Client: What kind of surface does this minibinder cover on the HTH-type transcriptional repressor Bm3R1 from Oxalobacteraceae?

The target is: MVDTILDAMSRVLVERGYAKTNTNLVAESAGISVGSLYQYFPNKDALIFALRERHVTRMLALFEDVAAHIDGAGSLQSDFEALIDALVAAHLVEPELNRILEEEFPAYNLPVSTEIRQRFFDAIRGVLEKHRGTLTTPDLDVATFVIQRMLKALINAVVLTGPGGLSPGSVRPEILPAVIGYLTAPRKDSQA

The starting binder is: GPKRELTENEKLIVRLRYKEVLRAAPYRTPEQVERLIQLLKEYFADRVVGFEEFDEIYEEVKR

Predicted starting complex, target first:
Amino acid sequence: MVDTILDAMSRVLVERGYAKTNTNLVAESAGISVGSLYQYFPNKDALIFALRERHVTRMLALFEDVAAHIDGAGSLQSDFEALIDALVAAHLVEPELNRILEEEFPAYNLPVSTEIRQRFFDAIRGVLEKHRGTLTTPDLDVATFVIQRMLKALINAVVLTGPGGLSPGSVRPEILPAVIGYLTAPRKDSQA
Amino acid sequence: GPKRELTENEKLIVRLRYKEVLRAAPYRTPEQVERLIQLLKEYFADRVVGFEEFDEIYEEVKR
């Protein structure tokens, strides 16, 4: 039932946008009464928070599966190309839903769960660990923190179509050099 | 640079992505599903010689 309701929420959001979506439309689309919907979700914000958690969890699962297939036999460059491609591919499943959740959802939107953020961190860290000998960064946890933020921001720039922004085609080729450049840049004091 | 066949990592990505398209298909129109399939091809278009393998992978995950 929860998945049926969230599928209906997704359908109504994509069709009407955030502002024009209400719980009556979601209940109608799910084929249930409004009273039944309220037994699961007390309001529109509860629905969108749950849908966002499911959406991000599904994208993360795809990324984790790709990361789990990386055994470190390939280059740092080829492994991170795969991770970047995985993130883009995950965002292309439901690109309009992703846009609504990133751009139309109010600024007071809560972050995804600590568990989801930790899983993303752990997947990246696992790949960095397999390439530890080629990294110039002094602290693997700090490097993972930096890469996680870089990937989040740069993937959003590729998949979202904002006004006055650079084209996705001009940004995508720059992501891997930025990541590799940070991870392998010469450093004056590698013993700090 | 020169176009080539999909790498093993790219094949895995395509397979996993198309499984998610199939998960979404029951609540999308056939036209929306087709657009989702084409978006991935467009993303890889500058790297690959053709899209036959994308279609083969999609049929595999449908089975």

Consultant: A mostly helical face, where the target's nonpolar Val88, Ala89, Leu92 and Val93 lie between acidic groups: Glu81 and Asp85 on one side, Glu94 and Glu96 on the other. The binder covers it with two helices and their connecting loop. All structures and outcomes here are computed rather than measured, so real binding may differ.

Client: Taking the start as the baseline, what does arginine 47 to aspartate do in helix 2?

Consultant: Predicted affinity decreases sharply. Arg47 forms salt bridges with the target's Glu81 and Asp85, despite lying near its Arg172. With aspartate, the binder cannot be placed reliably, plausibly because attraction to those acids turns into repulsion. Arginine stays.

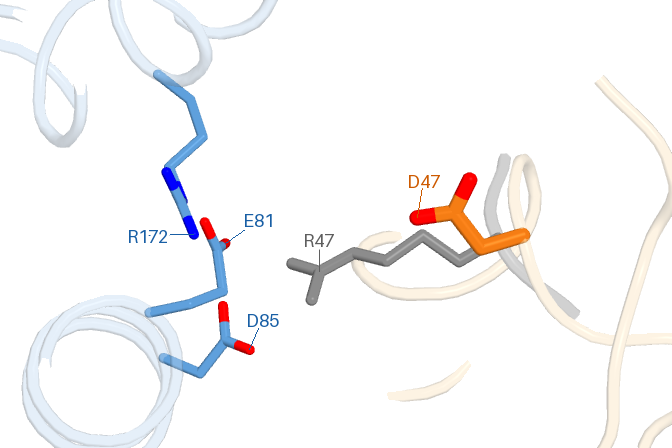
Arginine 47 to aspartate near Glu81, Asp85 and Arg172, with the old side chain gray, the new one orange and target residues blue. In every panel, a dashed line is a polar contact in that particular model; the description keeps to bonds found in a majority of the models.

Client: And tyrosine 43 to methionine, on the same helix?

Consultant: This mutant is a poorer predicted binder. Tyr43 hydrogen bonds to the target's Asp85 and Arg172 while resting against Val88 and Leu92. Methionine keeps the nonpolar contacts and adds Ala89, but loses the hydrogen bonds, which probably contributes to the decline.

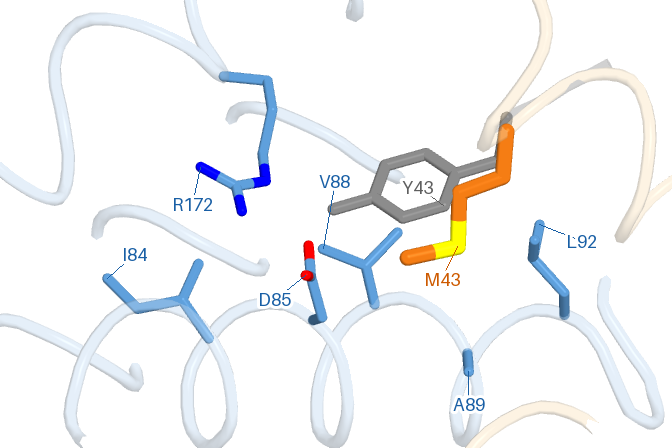
Tyrosine 43 to methionine, with target Asp85, Val88, Leu92 and Arg172.

Client: What about arginine 17 to isoleucine, in helix 1?

Consultant: The swap is predicted to be beneficial and enters the baseline. Arg17 lies over the target's Ala89, Leu92 and Val93, hydrogen bonding to the backbone there. Isoleucine gives up those bonds and Leu92 but still meets Ala89 and Val93. A compact hydrophobic group may suit this patch better than a long, charged one.

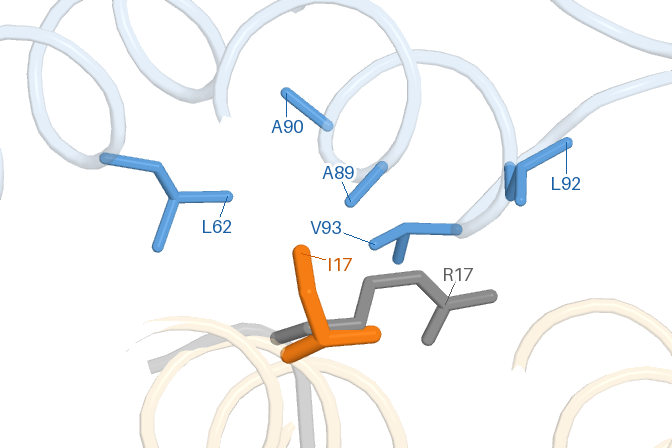
Arginine 17 to isoleucine beside target Ala89, Leu92 and Val93.

Client: With Ile17 in place, how does tyrosine 43 to tryptophan fare?

Consultant: It is disfavored by the calculation, so tyrosine remains. On the target, tryptophan keeps the hydrogen bond to Asp85 and reaches Val158, but leaves Leu92, and its bond with Arg172 now involves backbone. The larger ring may fit this site less comfortably.

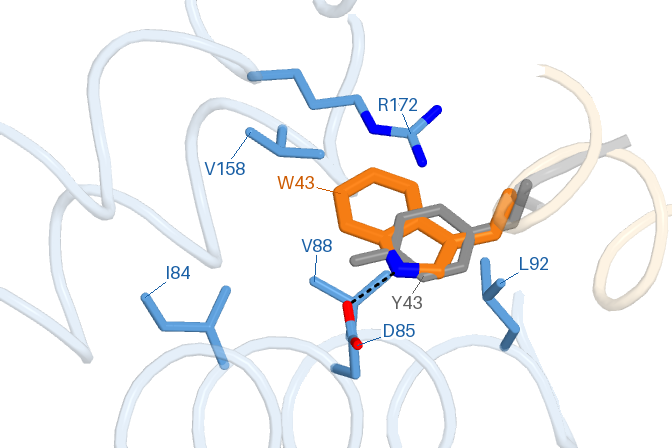
Tyrosine 43 to tryptophan among target Asp85, Leu92, Val158 and Arg172.

Client: And leucine 36 to serine, in helix 2?

Consultant: Predicted affinity increases, and Ser36 joins Ile17 in the baseline. Leucine rests on the target's Val93 and Pro95, whereas serine hydrogen bonds to the backbone of Leu92 and Val93. The binder's Ile17, Glu20 and Val21 also gain contacts with target Ala90, Leu62 and Val93, respectively. A small polar residue here may let helix 1 settle closer.

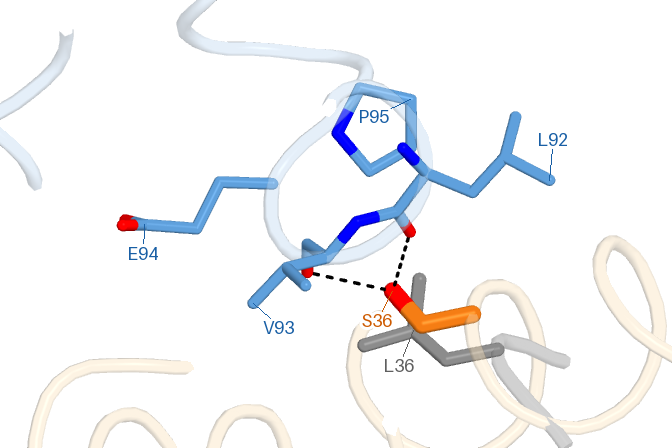
Leucine 36 to serine next to target Leu92, Val93 and Pro95.

Client: In the loop, what follows from arginine 28 to proline?

Consultant: The mutant is expected to be a weaker binder and is set aside. Arg28 hydrogen bonds to the target's Val93 backbone, touches Glu94 and forms a salt bridge with Glu96. Proline makes no lasting contact with the target, so the loop presumably loses an anchor.

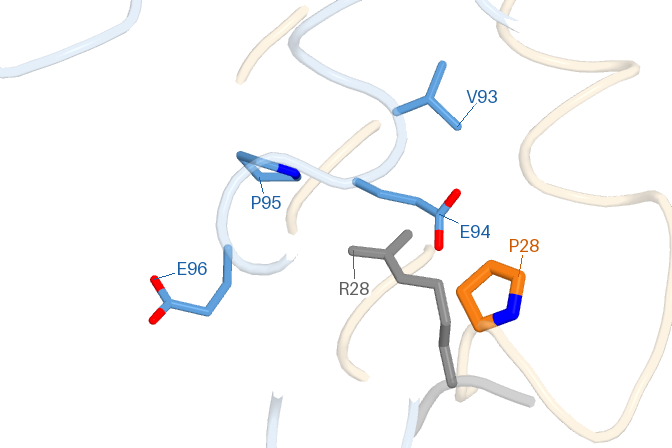
Arginine 28 to proline, with target Val93, Glu94 and Glu96.

Client: What about leucine 12 to threonine, early in helix 1?

Consultant: It is predicted to be neutral, leaving the baseline as it is. Either side chain sits against the target's His69, and the binder's Ile13 picks up target Val66. That His69 contact apparently does not require leucine.

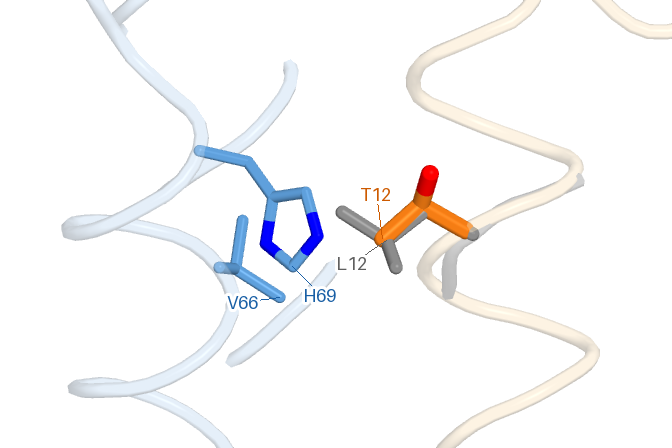
Leucine 12 to threonine near target Val66 and His69.

Client: And alanine 24 to arginine, at that helix's other end?

Consultant: Predicted affinity is about the same, so alanine stays. Ala24 touches the target's Glu94. Arginine adds a salt bridge to it and reaches Val93, but also approaches the target's positive Arg58. Attraction and repulsion may cancel.

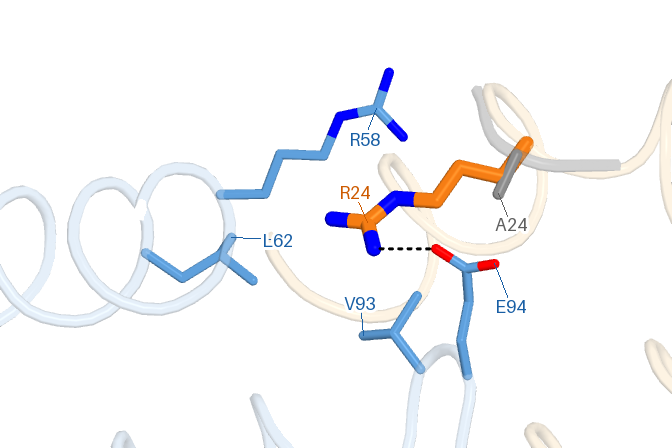
Alanine 24 to arginine among target Arg58, Val93 and Glu94.

Client: How does tyrosine 27 to tryptophan do in the loop?

Consultant: The calculation favors neither, and tyrosine is retained. Tyr27 lies against the target's Asp7, Ser10 and Arg11 and hydrogen bonds to Arg58 and Glu94. Tryptophan keeps only Asp7 and Arg11. The contacts do not explain why those losses are tolerated.

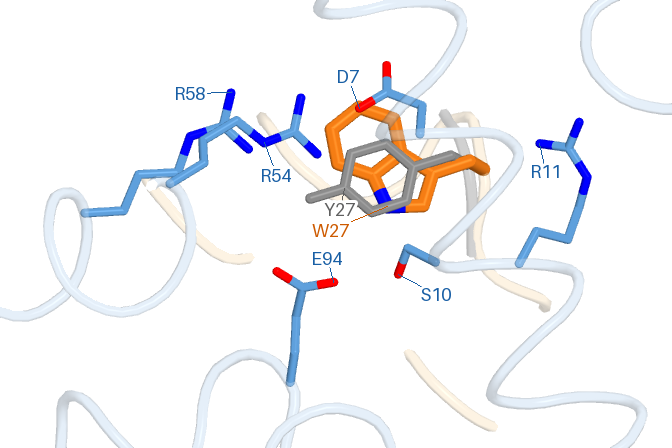
Tyrosine 27 to tryptophan, with target Asp7, Arg11, Arg58 and Glu94.

Client: What of arginine 23 to asparagine, in helix 1?

Consultant: This is a comparable predicted binder and is not carried forward. Arg23 leans on the target's Arg58, bringing like charges together, while asparagine hardly reaches it. Relief from repulsion may be offset by lost packing.

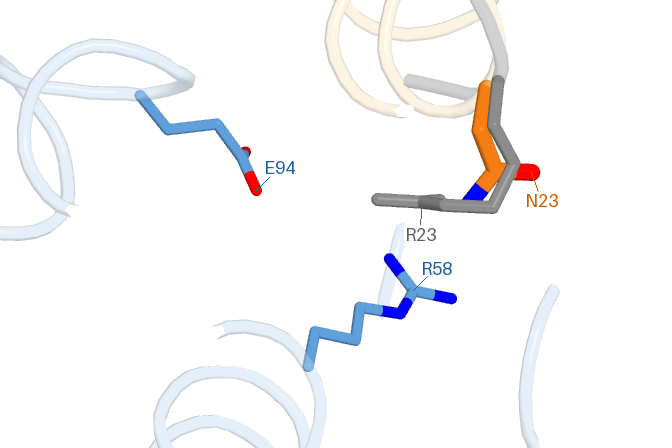
Arginine 23 to asparagine near target Arg58 and Glu94.

Client: And serine 36 to tryptophan?

Consultant: That swap is predicted to be deleterious, so serine stays. Tryptophan spreads over the target from Leu92 to Pro95, keeping the hydrogen bond to the Leu92 backbone but not to Val93. The helix 1 contacts that accompany serine disappear, although others form. As with leucine, bulk here may alter how the binder sits.

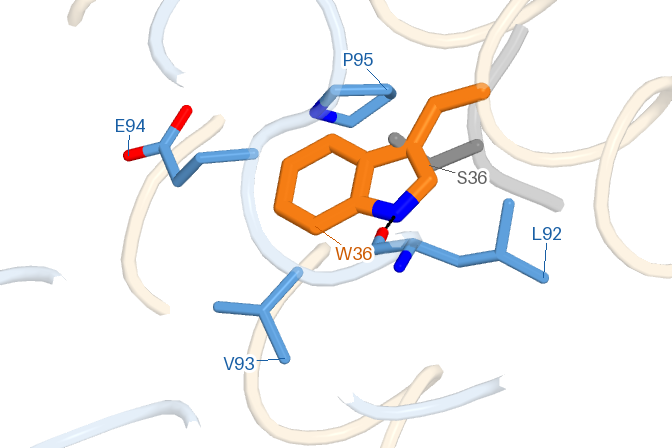
Serine 36 to tryptophan beside target Leu92, Val93, Glu94 and Pro95.

Client: What does glutamate 20 to aspartate do in helix 1?

Consultant: Predicted affinity holds roughly steady, and the baseline stands. The shorter acid still meets the target's Leu62 and Val93, suggesting that glutamate's extra reach is dispensable.

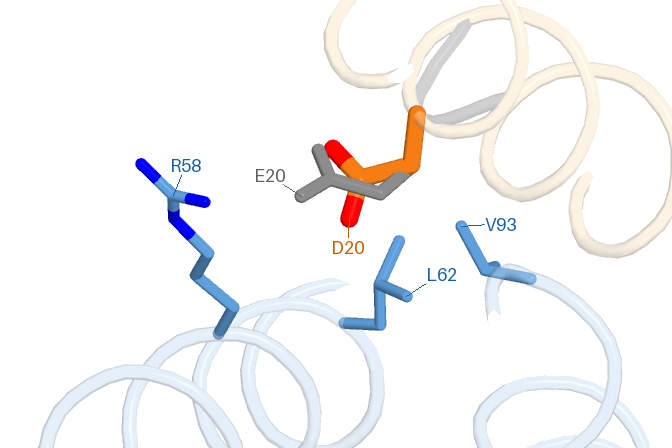
Glutamate 20 to aspartate, with target Leu62 and Val93.

Client: And glutamate 20 to alanine?

Consultant: It too is predicted to be neutral, and glutamate remains. Even alanine touches the target's Leu62 and Val93. Both are nonpolar, so the acidic group probably contributes little overall.

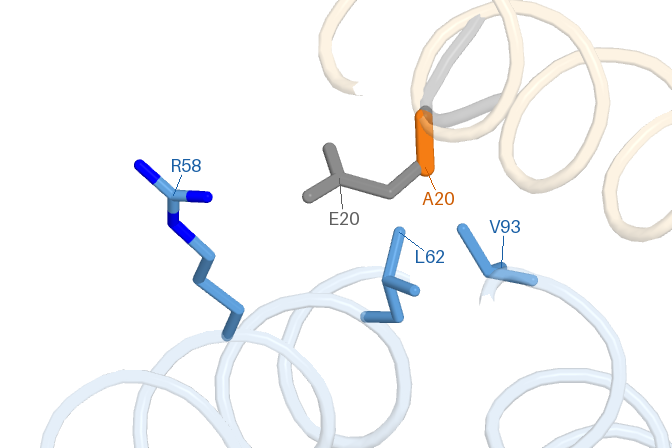
Glutamate 20 to alanine near target Leu62 and Val93.

Client: How about leucine 12 to histidine?

Consultant: The mutant is expected to bind about as well as the baseline, which keeps leucine. Histidine preserves the contact with the target's His69 and adds a hydrogen bond to Asp65. That bond may do little more than replace bonds to water.

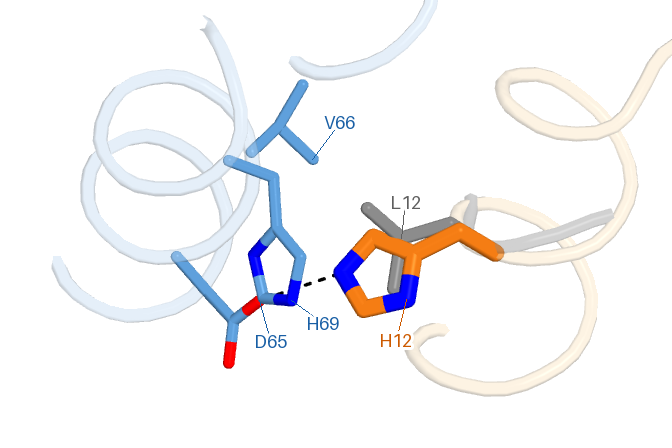
Leucine 12 to histidine beside target Asp65 and His69.

Client: In helix 2, what comes of glutamine 32 to methionine?

Consultant: Predicted affinity is essentially unchanged, so glutamine stays. Both residues lie against the target's Glu96, and methionine also reaches Val14. The added nonpolar contact may be too peripheral to matter.

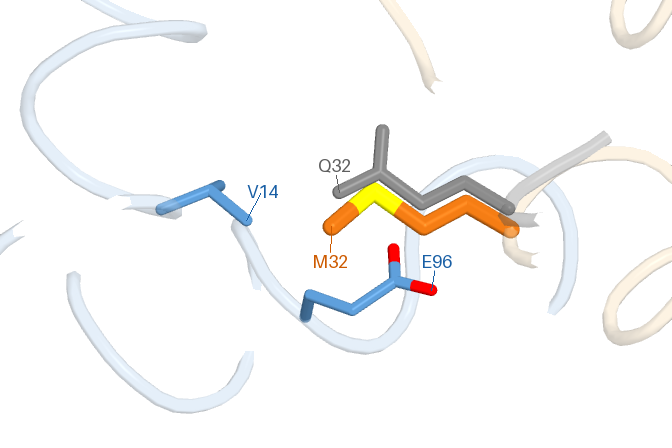
Glutamine 32 to methionine, with target Val14 and Glu96.

Client: And arginine 23 to methionine?

Consultant: The calculation shows no clear preference, and arginine stays. Methionine keeps the packing against the target's Arg58 without the like charge, and the binder's Arg35 gains a salt bridge to target Glu96. Taken with asparagine, this suggests that position 23 has little influence, however attractive the new contacts look.

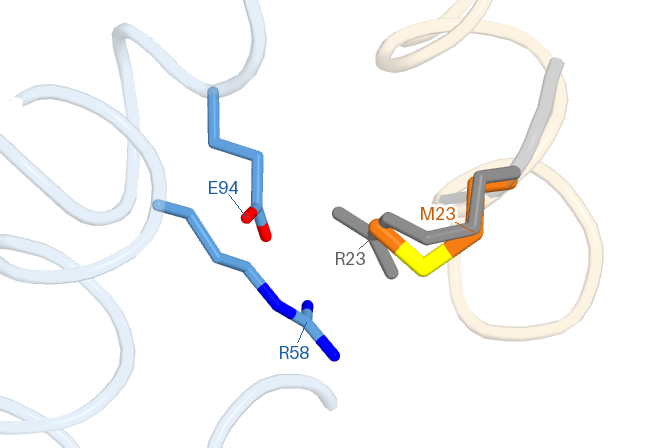
Arginine 23 to methionine next to target Arg58 and Glu94.

Client: What about tyrosine 27 to arginine?

Consultant: The swap is predicted to be neutral and is not adopted. Arginine trades tyrosine's hydrogen bonds and much of its packing for salt bridges with the target's Asp7 and Glu94, but sits near Arg54 and Arg58. This mixed surface may offer a positive charge no net reward.

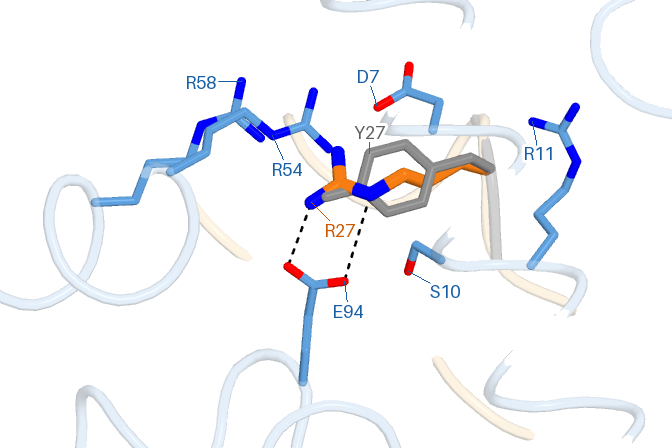
Tyrosine 27 to arginine among target Asp7, Arg54, Arg58 and Glu94.

Client: And tyrosine 43 to histidine?

Consultant: It is a similar predicted binder, so tyrosine remains. In this baseline, Tyr43 hydrogen bonds to the target's Asp85 and contacts Val88 and Arg172, and histidine does likewise. A modestly sized ring that can hydrogen bond seems sufficient, a combination neither methionine nor tryptophan offers.

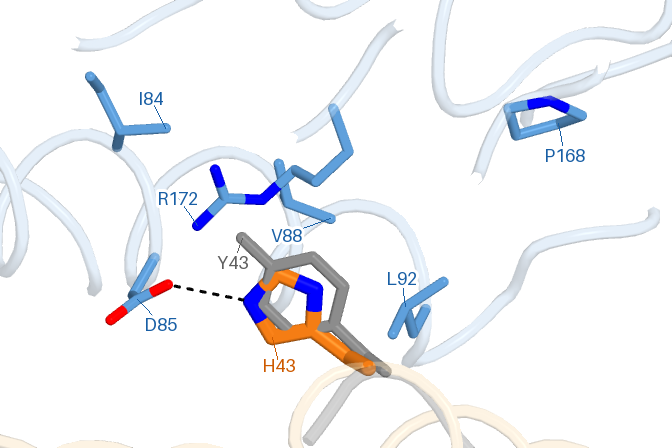
Tyrosine 43 to histidine, with target Asp85, Val88 and Arg172.

Client: Which design ranks highest overall?

Consultant: The one carrying arginine 17 to isoleucine and leucine 36 to serine. It is a far better predicted binder than the start, and its interface is modelled with confidence.

Its sequence is: GPKRELTENEKLIVRLIYKEVLRAAPYRTPEQVERSIQLLKEYFADRVVGFEEFDEIYEEVKR

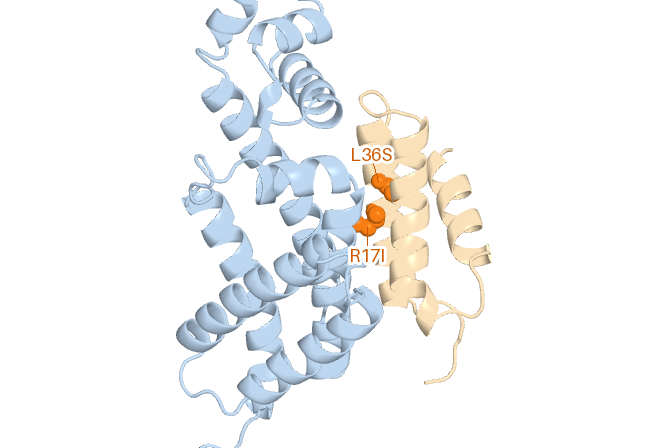
The whole final complex, with the target pale blue, the binder pale orange and the changed side chains, Ile17 and Ser36, as orange spheres.

Client: So what does this target want from a binder?

Consultant: The predictions favor a compact hydrophobic residue at binder position 17, over the target's Ala89, Ala90 and Val93, and a small hydrogen bonding residue at 36, against the backbone of Leu92 and Val93. On either side they favor arginines, with position 47 facing target Glu81 and Asp85 and position 28 facing Glu96. At 43 they favor tyrosine or histidine, bonded to target Asp85.

Binder positions 12, 20, 23, 24, 27 and 32 tolerate the swaps discussed, and extra contacts there bring no clear predicted gain. The calculations argue against proline at 28, bulk at 36, methionine or tryptophan at 43 and, most strongly, aspartate at 47 opposite the target's acids.